The target is a bacterial SnoaL-like domain-containing protein. Its binding site combines helices rich in aromatic residues, several strands and a loop carrying a glutamate.

Target sequence: MNIMYKLSVAGLGLVMSGIALAQPPRDLTAEEANRTLVLTFYDQFFNRHETAEAATVIANNYRQHNPEVPDGKAPFVDYFTGFFKDNPNSKAKVVRSATEGDLVYLHVHSTNGTNDRGQAVVDIFKVEKGKIVEHWDVIQDVPEQAANENTMF

Starting nanobody (VHH) sequence: QVQLQESGGGLVQPGGSLRLSCAASGFTISKYVMGWFRQAPGKEREFVAASNQGFGTTNYADSVKGRFTISTDNAKNTVYLQMNSLNSGDTAVYYCAARPPRLFGTTDESSYDYWGQGTQVTVSS

Co-folded model of the target and the binder:
């Protein structure tokens, strides 16, 4: 408890003033394992286009929050298998990532070939017991004109 | 090269129906996200409906859900908007739009690259 570590020298008058419903401590080892799982999946799926093999870490009934995409592994895998056949130069560069609890956040630059300015994407994955069980995203197209020179990445 | 041509607009009574058509050339609609947008006088253009045949999904603005239906005829390379139970709030220029295949898209109009010229729908009371 944060107040106790400030007073923790030795006095051991450890007092929980206003004992709140404490959040469990973060498990940073589990969070890093989840991040590594998602990053490995993401590169294999979206950059190497090995859709069937990469999808082994996706739960069959995973829940999807993108309004254009149905729930479940099968429609996701089927769509992108066809998409990558038609678009072999499609890439998704992870610029940065973060984790908290069972969620993994990716900031991504997605492109389809060298003439595509692409999209800025935040992908959010929920991981349970080594499986991707849930997904959200936020997407913004990269514009031709910008108010600054810093890029979206 | 890419062209979208809307038709089927006109004057209709409140509670009436219209079907808009959008004939596409220069690309195959089944591989694109096809959308409808509308702009009333003095207002910003707003999303109406979209069809993503890749996922087999459709999306609608809340204001038209249950009244409007987007559909496609791949053999004619044509997308439709069936508009039922029309009211004065539906008066607008209706635009057909297309978004090329990408990983994912949004309902946001900035994600659409190709636009038709629009067709006027007027619901007179």
């Amino acid at each position: 408890m944060n107040i106790m570590y400030k007073l923790s020298v030795a006095g051991l008058g450890l007092v929980m003033s206003g004992i709140a419903l404490a959040q469990p401590p973060r498990d940073l080892t589990a969070e890093e394992a989840n991040r590594t799982l998602v990053l490995t999946f993401y590169d294999q799926f979206f950059n190497r286009h090995e859709t069937a093999e990469a999808a082994t870490v996706i739960a069959n009934n995973y829940r999807q929050h993108n309004p254009e995409v149905p729930d479940g592994k099968a429609p996701f895998v089927d769509y992108f298998t066809g998409f990558f056949k038609d678009n072999p130069n499609s890439k998704a560069k992870v610029v940065r990532s973060a984790t908290e609890g069972d969620l993994v956040y990716l900031h991504v630059h997605s492109t389809n070939g060298t003439n595509d300015r692409g999209q800025a994407v935040v992908d959010i994955f929920k991981v349970e017991k080594g499986k991707i069980v849930e997904h959200w995203d936020v997407i913004q197209d990269v514009p031709e004109q910008a108010a600054n020179e810093n890029t979206m990445f | 090269q890419v062209q979208l041509q809307e038709s089927g607009g006109g004057l209709v009574q409140p509670g009436g129906s219209l079907r808009l058509s959008c004939a596409a050339s220069g690309f195959t609609i089944s591989k694109y996200v096809m959308g409808w947008f509308r702009q009333a006088p003095g207002k910003e253009r707003e999303f109406v409906a979209a069809s993503n045949q890749g996922f087999g999904t459709t999306n609608y603005a809340d204001s038209v859900k249950g009244r409007f239906t987007i559909s496609t005829d791949n053999a004619k390379n044509t997308v439709y908007l069936q508009m039922n139970s029309l009211n004065s709030g539906d008066t607008a220029v209706y635009y057909c739009a297309a978004r090329p295949p990408r990983l994912f898209g949004t309902t946001d109009e900035s994600s659409y690259d190709y636009w038709g010229q629009g067709t006027q729908v007027t619901v007179s009371s």

All structures and outcomes here are computed rather than measured, with each effect judged from a predicted interface. Swaps are always in the binder, whose binding loops are CDR1, CDR2 and CDR3, and numbering runs sequentially along each chain.

## Candidate 1

What happens with Leu103Met in CDR3? Predicted affinity increases, making this the running best. Leucine lies against target Phe46, Phe80, Phe83 and Phe84; methionine keeps the first two and reaches Ala92. Its flexible, unbranched chain may fit better between helix and strand.

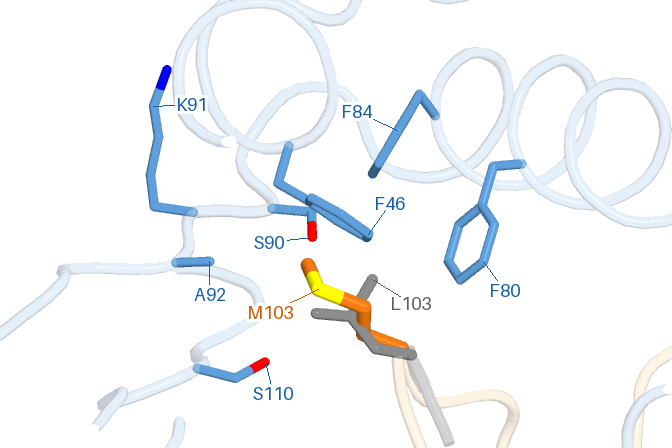
Leu103Met near target Phe46, Phe80 and Ala92, with the old side chain gray, the new one orange and target residues blue. Throughout, dashed lines are the polar contacts of just the one model drawn; the text goes by what most predictions agree on, which may be fewer bonds.

## Candidate 2

How does Val33Leu in CDR1 fare? It ranks lower. Both side chains only graze target Glu68, but the binder shifts. Its Arg99 loses a salt bridge to Glu68, and its Arg102 trades target Asp141 for Asp116, suggesting that the extra bulk acts indirectly.

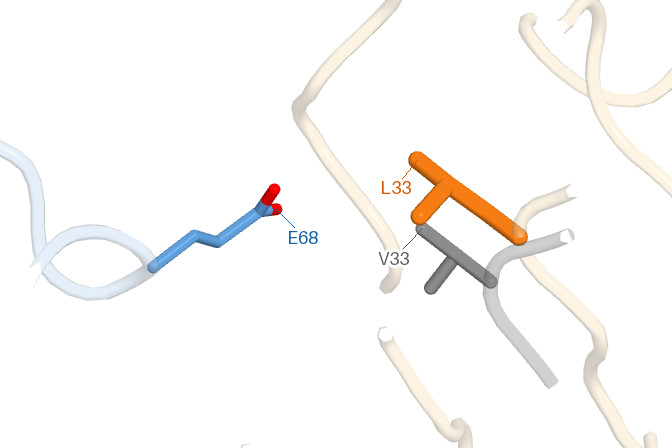
Val33Leu beside target Glu68.

## Candidate 3

What about Val33Phe, Phe104Tyr and Gly105Asp together? The calculation strongly disfavors them and cannot place the binder reliably. Binder Phe104 previously touched target Phe46, Val121 and Ile139. A hydroxyl might suit that greasy patch poorly, and aspartate might repel target Glu68, but neither effect is isolated.

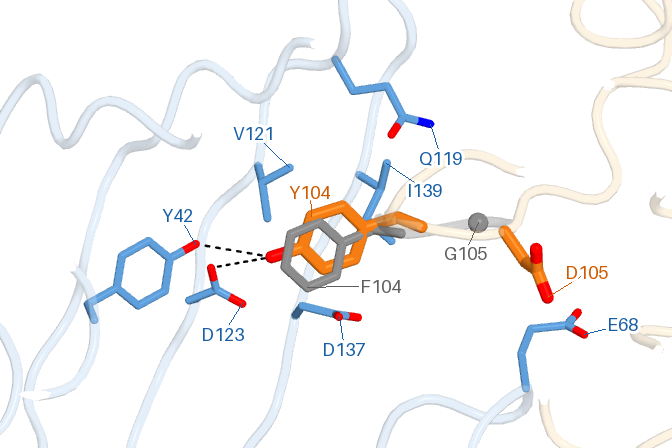
Phe104Tyr and Gly105Asp among target Glu68, Val121 and Ile139.

## Candidate 4

Does Ser111Asn in CDR3 matter? It is predicted to be strongly deleterious. Either residue only brushes target Asp141. Binder Met103 loses target Ala92, while binder Thr106 gains a backbone hydrogen bond to target Glu68. These small changes do not explain so large a drop.

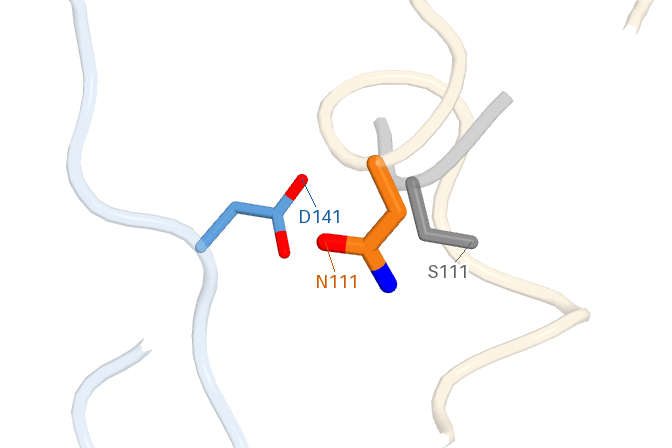
Ser111Asn beside target Asp141.

## Candidate 5

What follows from Lys31Tyr, Val33Asp and Thr106Ile? Predicted affinity decreases sharply, and no dependable complex emerges. Tyrosine cannot keep Lys31's salt bridge to target Asp86, aspartate brings negative charge near target Glu68, and isoleucine alters a contact with target Ile139. Any of these could contribute.

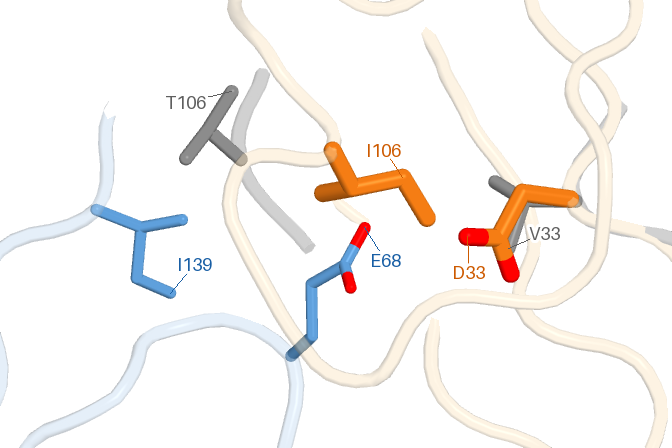
Thr106Ile and Val33Asp laid onto the earlier pose, with target Ile139 and Glu68.

## Candidate 6

Where does Phe55Val in CDR2 rank? Far lower, with the binder's placement uncertain. The phenylalanine ring rests on target Val69, Pro70 and Tyr79. Valine is also hydrophobic, but probably too short to span loop and helix.

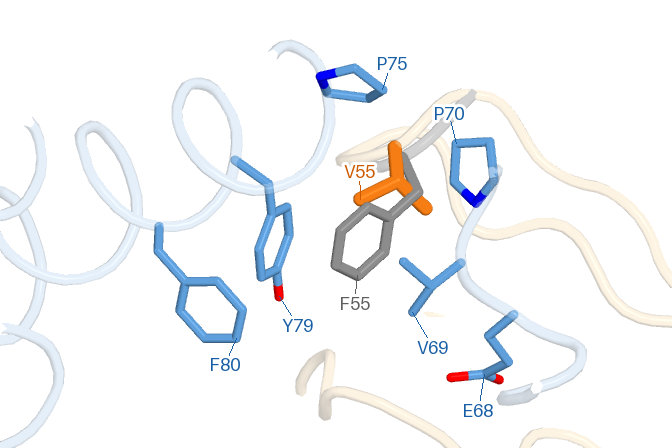
Phe55Val laid onto the earlier pose, with target Val69, Pro70 and Tyr79.

## Candidate 7

What does Asn59Val in CDR2 do? It is predicted to be beneficial and joins Met103 in the running best. A hydrogen bond to the backbone of target Pro67 gives way to packing against Glu68. Even glutamate offers nonpolar carbons, and covering them may be worth more than a bond that competes with water.

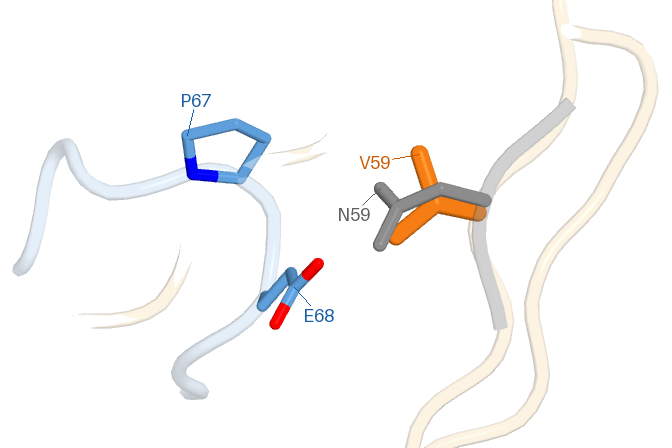
Asn59Val beside target Pro67 and Glu68.

## Candidate 8

How is Gly105Asn in CDR3 received? The calculation strongly disfavors it. Glycine's backbone hydrogen bond to target Asn66 disappears, and asparagine only skims Glu68 and Ile139. Binder Thr106 gains contacts with target Glu68, but binder Met103 loses target Phe83 and Ala92, suggesting a costly loop rearrangement.

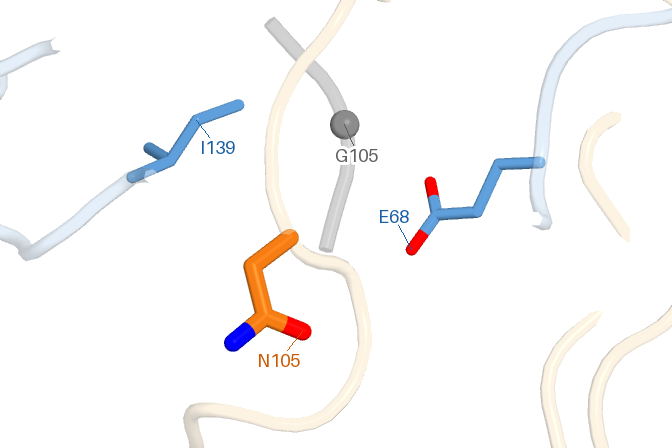
Gly105Asn near target Glu68 and Ile139.

## Candidate 9

What comes of Pro100Lys, Pro101Leu and Gly105His? Predicted affinity increases greatly, and all three enter the running best. Position 100 has no steady target contact before or after, while position 101 moves from target Phe83 to Tyr79. His105 keeps the backbone bond to target Asn66, lies against Glu68 and Tyr79, and hydrogen-bonds to Tyr79. Its polar ring seems suited to this mixed surface, though this candidate alone cannot assign credit.

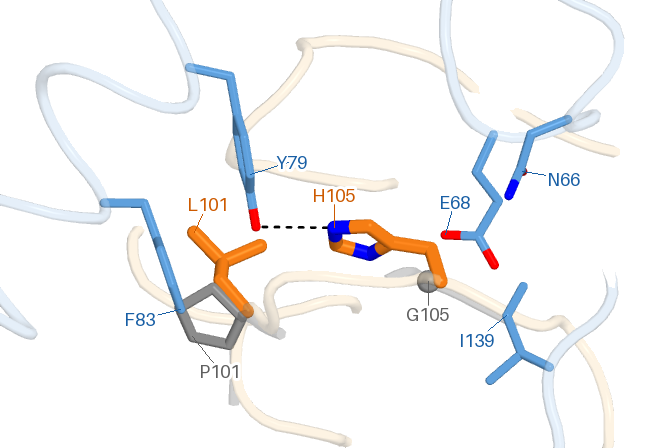
Gly105His and Pro101Leu among target Asn66, Glu68, Tyr79 and Phe83.

## Candidate 10

What if Val59Asn, Leu101Pro and His105Gly restore the starting residues? The design ranks far lower. Asn59 and Pro101 regain their old partners, but positions 101 and 105 both lose target Tyr79. Binder Lys100 remains and apparently cannot sustain the gain alone.

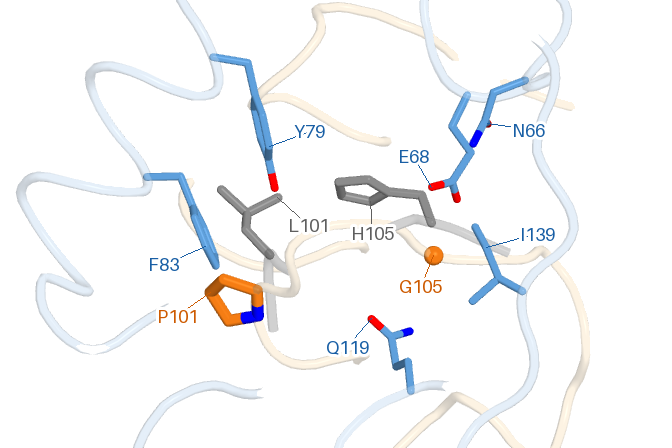
His105Gly and Leu101Pro among target Asn66, Glu68, Tyr79 and Phe83.

## Candidate 11

How do Val59Asn, Phe104Leu and Ser111Asn combine? They are predicted to be strongly deleterious, leaving no trustworthy binding geometry. Leucine may cover less of target Ser110, Val121, Asp123 and Ile139 than the phenylalanine ring does. However, asparagine has already ranked lower at both other positions, so leucine's share is unknown.

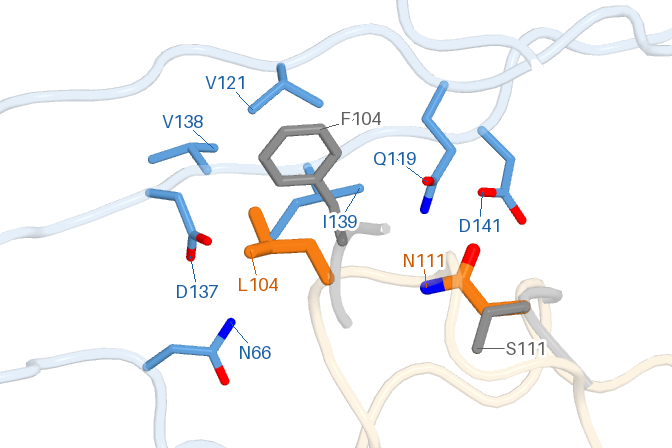
Phe104Leu and Ser111Asn laid onto the earlier pose, with target Val121, Ile139 and Asp141.

## Candidate 12

And Phe55Ala, Thr57Ser and Met103Leu? Predicted affinity decreases steeply, with no reliable docking arrangement. Alanine removes the CDR2 ring, serine lacks a methyl that may help Thr57 meet target Pro70, and leucine replaces a methionine now reaching target Ser90, Lys91 and Ala92. Their effects cannot be separated.

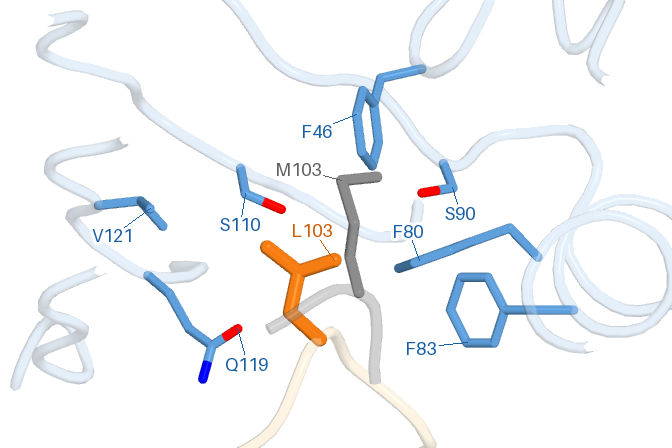
Met103Leu among target Phe46, Phe80, Phe83 and Ser90.

## Candidate 13

What is the effect of Gly54Ser in CDR2? It ranks much lower. Serine presses against target Tyr79, which glycine hardly reaches, yet binder Asn52 loses its hydrogen bond to target Glu68, and binder Thr106 leaves target Ile139. Even a small side chain may unsettle the surrounding fit.

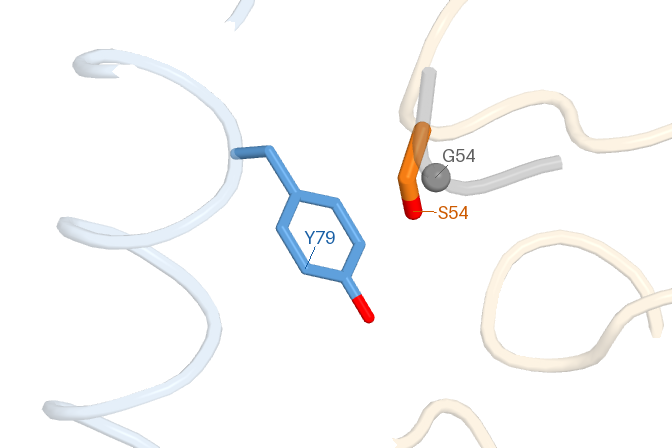
Gly54Ser beside target Tyr79.

## Candidate 14

What does His105Gly do alone? It is disfavored by the calculation. Glycine gives up the hydrogen bonds to target Asn66 and Tyr79 and the packing against Glu68 and Tyr79. This isolates a contribution from histidine, probably through its particular shape and bonding, since asparagine here fares worse than glycine.

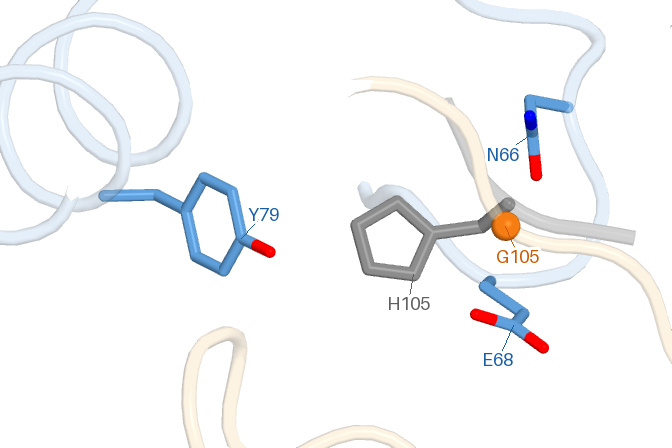
His105Gly near target Asn66, Glu68 and Tyr79.

## Candidate 15

Where do Thr57Asn, Val59Asn and His105Gly lead? To a large decrease in predicted affinity. Gly105 keeps a backbone bond to target Asn66, but both asparagines make only glancing contact with the target loop from Pro67 to Pro70. The drop exceeds that for His105Gly alone, suggesting that the CDR2 contacts matter too.

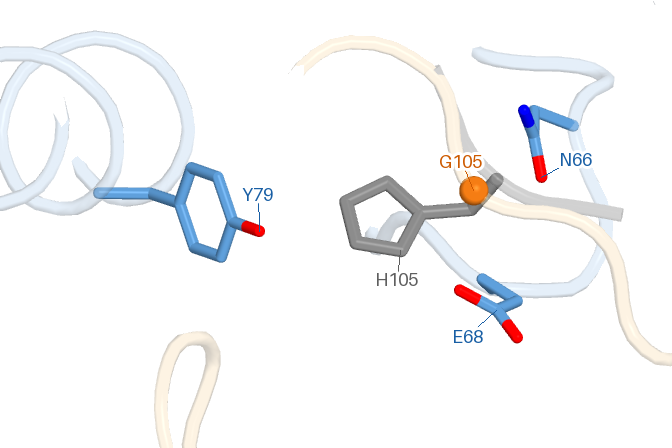
His105Gly with target Asn66, Glu68 and Tyr79.

## What the target wants

The best design overall is candidate 9, which carries Asn59Val, Pro100Lys, Pro101Leu, Leu103Met and Gly105His. It ranks far higher than the start and has a confidently predicted interface.

Final sequence: QVQLQESGGGLVQPGGSLRLSCAASGFTISKYVMGWFRQAPGKEREFVAASNQGFGTTVYADSVKGRFTISTDNAKNTVYLQMNSLNSGDTAVYYCAARKLRMFHTTDESSYDYWGQGTQVTVSS

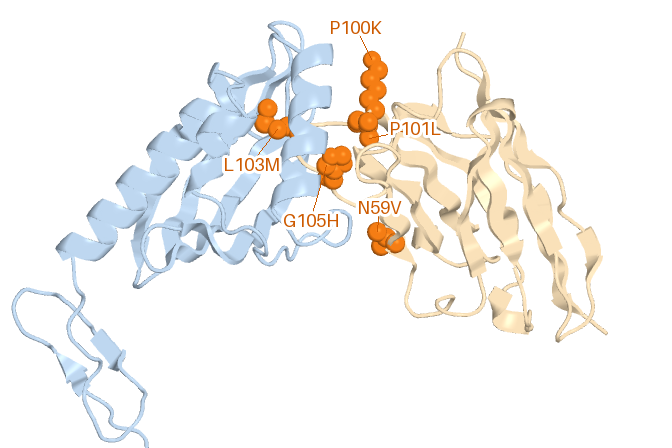
The final complex, with the target pale blue, the binder pale orange and side chains that differ from the start as orange spheres.

In CDR3, the predictions favor flexible, hydrophobic Met103 against the target's phenylalanine cluster, and His105 for packing and hydrogen bonding to target Tyr79. Binder Leu101 also meets that tyrosine, and binder Phe104 covers the strands, though neither is tested alone.

In CDR2, they favor aromatic Phe55 and compact, nonpolar Val59, with Thr57 retained along the same target loop. The best model also keeps salt bridges from binder Lys31, Arg99 and Arg102 to target Asp86, Glu68 and Asp141, respectively.

The predictions disfavor shrinking binder Phe55, or placing leucine at 33, serine at 54, or asparagine at 105 or 111. A position that makes little contact with this target is not necessarily free to change.